# Editing an antibody Fv against an Acinetobacter lipoprotein

The target is a lipoprotein from Acinetobacter: MKKLIFAGLCLSLSTLACAGAKESLVGKRLVLDLPDTECAGLSFAKNGKDAAMYAEMGQCQDPLPLRVKWLDDKTFILIEKVRTNNISPPRSYLYKVQSVNQHYVKLTQIWTGWGDSKDDTLGYYFK

The starting Fv, numbered sequentially along each chain: VH: QVQLQESGPGLVKPSETLSLTCAVSGYSISSRYVSGWIRQPPGKGLEWIGSILLRGFSSYNPSLKSRVTISVDTSKNQFSLKLSSVTAADTAVYYCAGGNMKDKEKVNWGQGTLVTVSS VL: QSVLTQPPSVSAAPGQKVTISCSGSSSNIGSKGVSWYQQLPGTAPKRLIYDNNKRPSGIPDRFSGSKSGTSATLGITGLQTGDEADYYCGTGGSFFYIVFGGGTKLEIK

Every structure and effect described here comes from computer prediction, not measurement.

## Heavy CDR-H2 and its neighbours

Round 1 makes heavy S31R/F57I. Ser31 hydrogen-bonds to target Asp120, and Phe57 lies against target Leu32, Gly41, Met53 and Tyr124. The variant is a weaker predicted hit than the starting design. The model cannot place it reliably, so neither edit can be singled out.

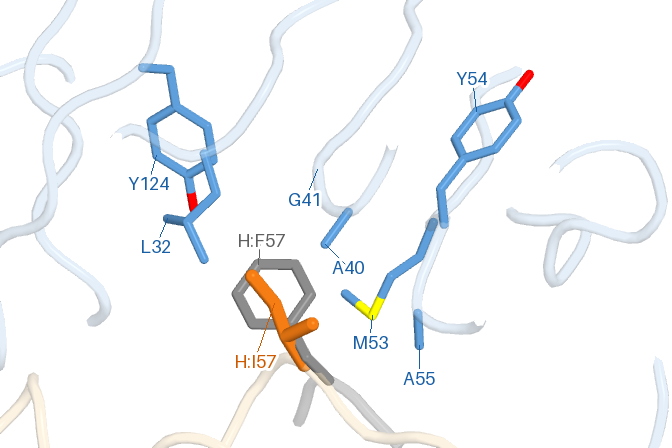
Heavy F57I near target Leu32, Gly41, Met53 and Tyr124, with the old side chain gray, the new one orange and the target blue. Throughout, dashed lines are the polar contacts of just the one model drawn; only those that persist from model to model count as bonds in the text.

Round 2 pairs heavy F57L, at the same ring, with light S94V, where serine grazes target Glu56. Predicted binding is essentially unchanged. The antibody shifts, bringing Leu57 against target Met53, Ala55, Gln59 and Leu64, while Val94 finds no lasting partner. New heavy-chain backbone bonds to target Arg91 may offset contacts lost elsewhere.

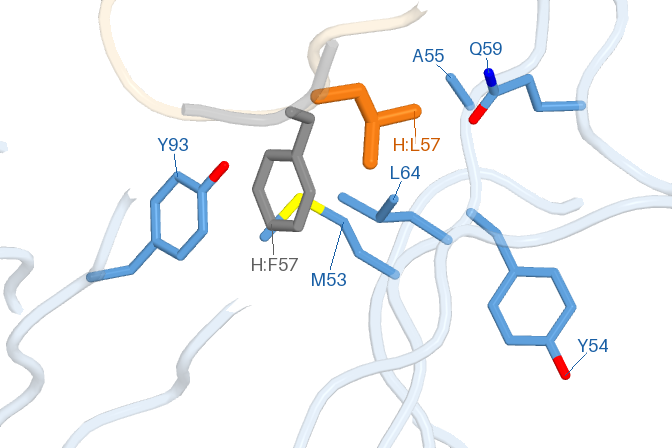
Heavy F57L near target Met53, Ala55, Gln59 and Leu64, with the old binder laid onto the new pose.

Round 3 makes heavy S59R, replacing a serine that hydrogen-bonds to the backbone of target Glu56. The prediction is a probable impairment. No dependable pose emerges; arginine may be too long for a site where a small hydroxyl reaches the main chain.

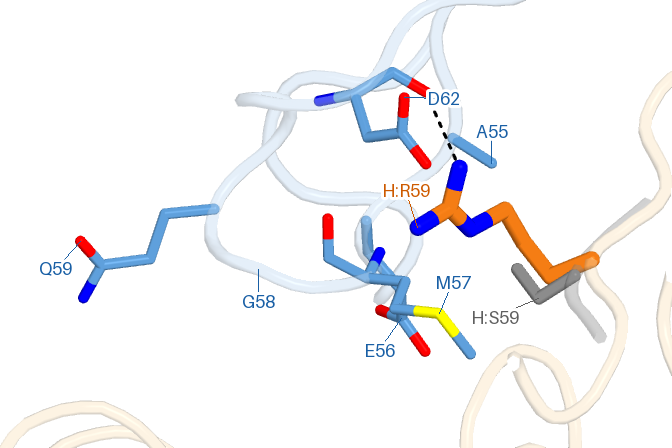
Heavy S59R beside target Ala55, Glu56 and Met57.

Round 4 makes heavy S31D/L54K. Ser31 bonds to target Asp120, and Leu54 rests on target Trp111. This binder is predicted to be weaker. Its placement is uncertain, but an acid facing another acid, or a charge replacing a hydrophobic contact, could be responsible.

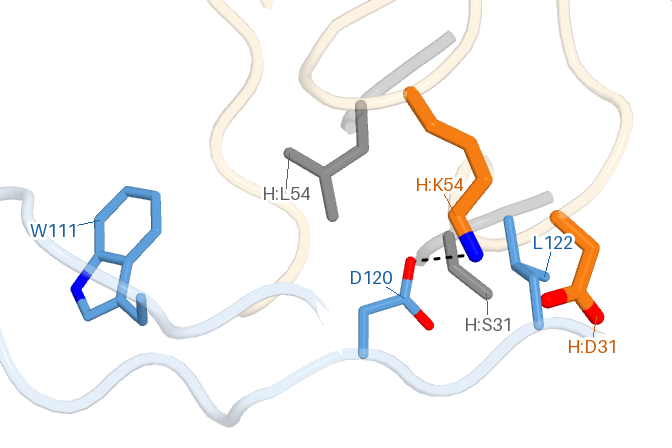
Heavy S31D/L54K near target Trp111, Asp120 and Leu122.

Round 5 combines heavy G56T with light I98A. Gly56 only brushes target Met53 and Tyr93, and Ile98 has no stable contact. The model predicts a better binder, and both edits are kept. Thr56 packs against target Met53, Tyr93 and Gln109 and hydrogen-bonds to Gln109, while Ala98 meets target Met57. Threonine's methyl and hydroxyl seem to suit this partly polar patch, though the edits share the credit.

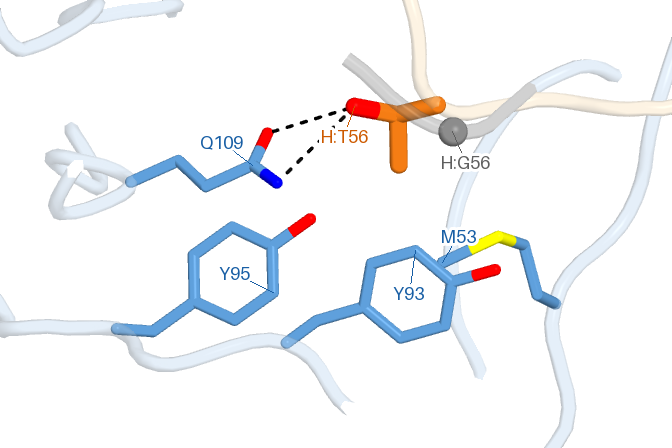
Heavy G56T among target Met53, Tyr93, Tyr95 and Gln109.

Round 6 makes heavy L53V/L54F/Y60Q. Leu53 skims target Leu32, Ala40 and Glu56, Leu54 now rests on target Leu122, and the backbone of Tyr60 bonds to target Gln59. Impairment is the predicted result. Phe54 adds contact with target Leu34, but Val53 falls out of steady contact and Gln60 lacks the backbone bond, losses that may outweigh the gain.

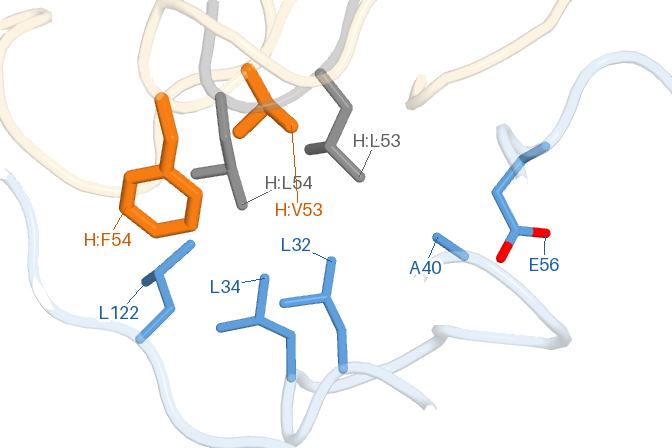
Heavy L53V/L54F near target Leu32, Leu34 and Leu122.

Round 7 makes heavy V34P/T56G. Val34 lightly touches target Met57, and Thr56 holds target Met53, Tyr93 and Gln109. The variant is a far weaker predicted hit than the best design so far. The pose shifts, Gly56 gives up threonine's packing and hydrogen bond, and heavy Phe57 leaves target Tyr124. This fits a role for threonine, although Pro34 could also distort its loop.

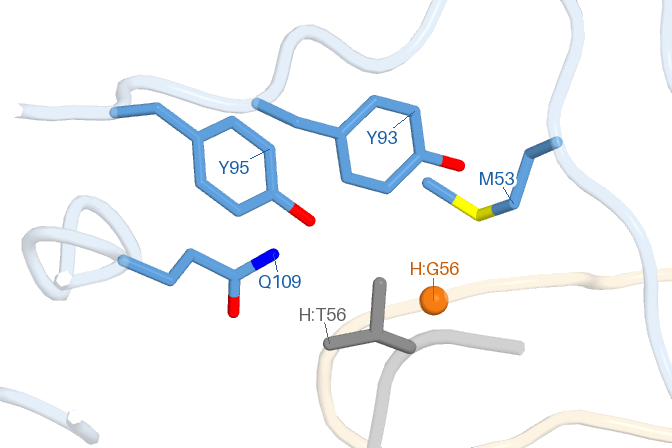
Heavy T56G near target Met53, Tyr93 and Gln109.

## Light CDR-L3 and the heavy loops

Round 8 combines heavy S58A with light G93S/F96Y. Ser58 hydrogen-bonds to target Arg91, Gly93 has no steady partner, and Phe96 lies on target Met57. Predicted binding improves, and all three edits carry forward. Tyr96 reaches target Glu56 as well as Met57, Ala58 loses the Arg91 bond, and Ser93 still lacks a partner. The wider reach of tyrosine may help, but its effect is not isolated.

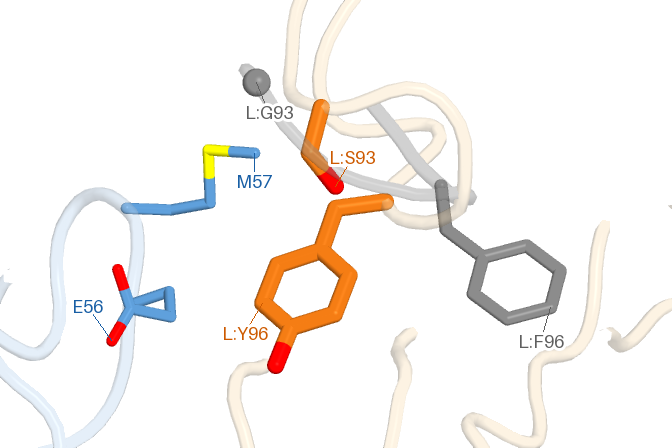
Light G93S/F96Y with target Glu56 and Met57.

Round 9 makes heavy F57L/M101L. Phe57 spans target Leu32, Ala40, Gly41, Met53 and Tyr124, and Met101 touches target Thr37. The prediction is a large impairment. Leu57 retains only Met53, and Leu101 moves to target Leu34. Leucine probably cannot cover the ring's broad patch in this pose; when it was tolerated in round 2, the antibody sat differently.

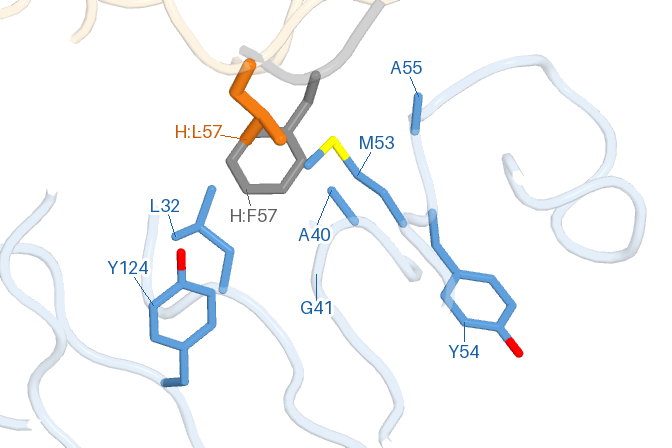
Heavy F57L near target Leu32, Ala40, Gly41, Met53 and Tyr124.

Round 10 makes heavy S30G/L53I/T56P. Ser30 grazes target Asp120, Leu53 grazes target Leu32, Thr37 and Ala40, and Thr56 bonds to target Gln109. This is a weaker predicted hit. Gly30 has no steady contact, and Ile53 just reaches target Leu34. Pro56 still packs against target Met53 and Tyr93 but has no hydroxyl for Gln109, a plausible source of the loss.

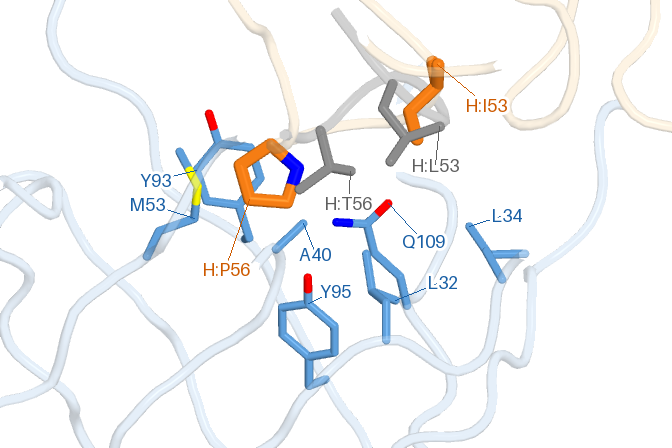
Heavy L53I/T56P near target Leu34, Met53, Tyr93 and Gln109.

## The surface around target Leu34 and Glu56

Round 11 makes heavy R32E, where arginine makes only glancing contact with target Leu34 and Leu122. A better binder is predicted, and Glu32 stays. It packs against Leu34, as heavy Leu53 now does, and heavy Leu54 meets target Asp120. The gain belongs to this single edit, yet Glu32 forms no salt bridge, so closer packing is a likelier explanation than charge pairing.

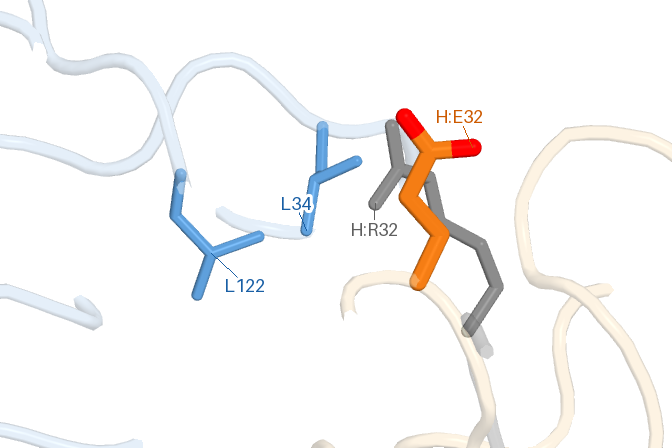
Heavy R32E beside target Leu34 and Leu122.

Round 12 pairs heavy S59L with light S93G. Ser59 packs against target Glu56 and bonds to its backbone, while Ser93 skims target Asp36. The model points to severe impairment. Gly93 still skims Asp36, but Leu59 trades the bond for contact with target Ala55, and heavy Thr56 and Phe57 lose some packing. Together with round 3, this suggests that position 59 needs a small polar side chain.

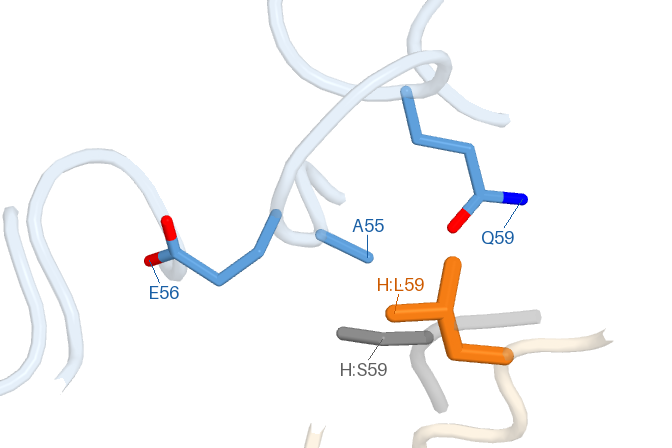
Heavy S59L near target Ala55, Glu56 and Gln59.

Round 13 combines heavy T56P with light G33S. Thr56 contacts target Met53, Tyr93 and Gln109, and Gly33 has no regular partner. The variant is predicted to be a far weaker hit. Ser33 gains no contact, Pro56 again lacks the Gln109 bond, and heavy Ala58 and Ser59 lose their hydrogen bonds too. Proline may disturb the loop as well as removing a hydroxyl, though it has not been tried alone.

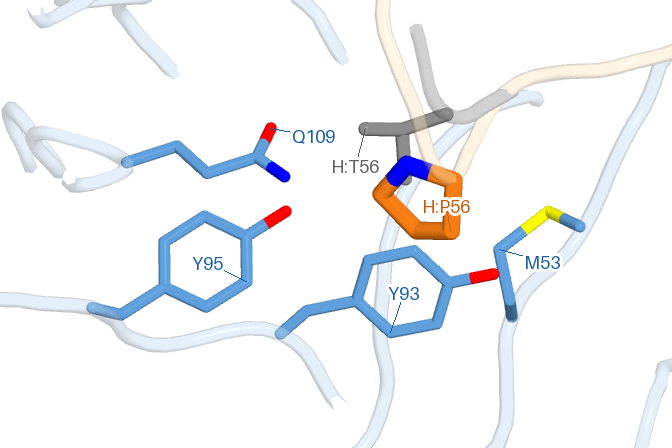
Heavy T56P near target Met53, Tyr93 and Gln109.

Round 14 pairs heavy L53I with light F95L. Leu53 rests on target Leu34, and Phe95 makes no consistent contact. Predicted binding improves, and both edits are kept. Ile53 holds Leu34, and Leu95 still has no partner. Elsewhere, heavy Ser31 bonds to the backbone of target Thr121 and heavy Thr69 to target Asn85, so the benefit may be indirect. Isoleucine's presence here suggests that the other edits caused the setback in round 10.

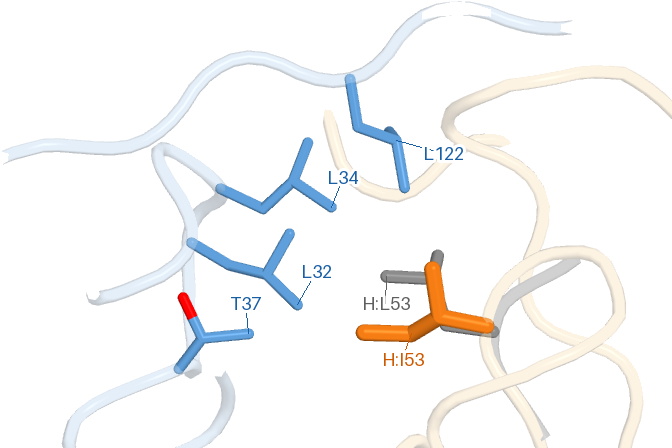
Heavy L53I near target Leu32, Leu34, Thr37 and Leu122.

Round 15 makes light Y97H, replacing a ring that lies across target Asp36, Glu56 and Met57. The prediction is a probable wash, so Tyr97 remains. His97 keeps Met57 and hydrogen-bonds to target Glu38 and the Ala55 backbone. Heavy Ser59 switches its bond to Ala55, while heavy Ala58 and Tyr60 lose theirs to target Gln59, so gains and losses seem to cancel.

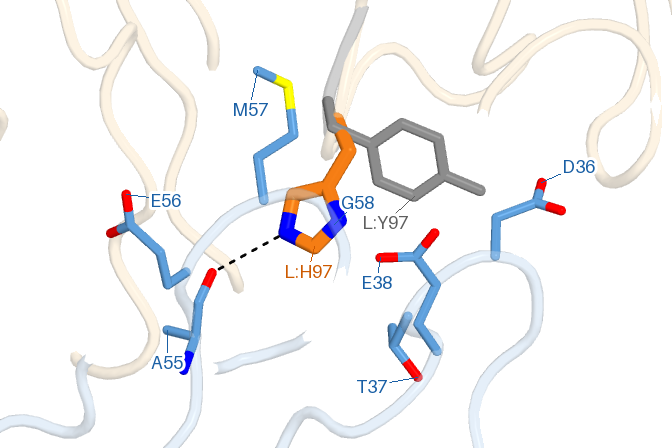
Light Y97H among target Asp36, Glu38, Ala55, Glu56 and Met57.

## The assembled interface

The best design overall comes from round 14 and carries heavy R32E/L53I/G56T/S58A and light G93S/F95L/F96Y/I98A. It is predicted to bind far better than the start, with a confidently modelled interface.

Its sequence is: VH: QVQLQESGPGLVKPSETLSLTCAVSGYSISSEYVSGWIRQPPGKGLEWIGSIILRTFASYNPSLKSRVTISVDTSKNQFSLKLSSVTAADTAVYYCAGGNMKDKEKVNWGQGTLVTVSS VL: QSVLTQPPSVSAAPGQKVTISCSGSSSNIGSKGVSWYQQLPGTAPKRLIYDNNKRPSGIPDRFSGSKSGTSATLGITGLQTGDEADYYCGTGSSLYYAVFGGGTKLEIK

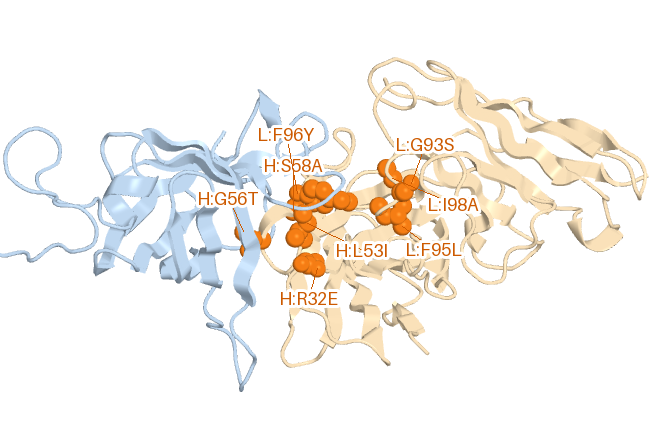
The whole final complex, with the target pale blue, the binder pale orange and side chains that differ from the start as orange spheres.

## What this target wants

The predictions favor an interface centered on heavy CDR-H2. Position 57 suits an aromatic ring covering the target patch around Leu32, Met53 and Tyr124. Position 56 suits threonine, which packs against target Met53 and Tyr93 while bonding to Gln109. Position 59 suits a serine that reaches the target backbone near Glu56.

Around this core, the favored design packs heavy Glu32 and Ile53 against target Leu34 and lays light Tyr96 and Tyr97 over target Glu56, with histidine a comparable choice at 97. Basic side chains meet the target's acids: heavy Arg55 with Asp120, heavy Lys65 with Asp62, heavy Lys104 with Asp36 and light Lys32 with Glu38.

The predictions argue against bulky replacements for heavy Ser59 and, less directly because other edits came along, against glycine or proline at heavy 56, smaller aliphatic residues at heavy 57 in this pose, and charged residues at heavy 31 or 54.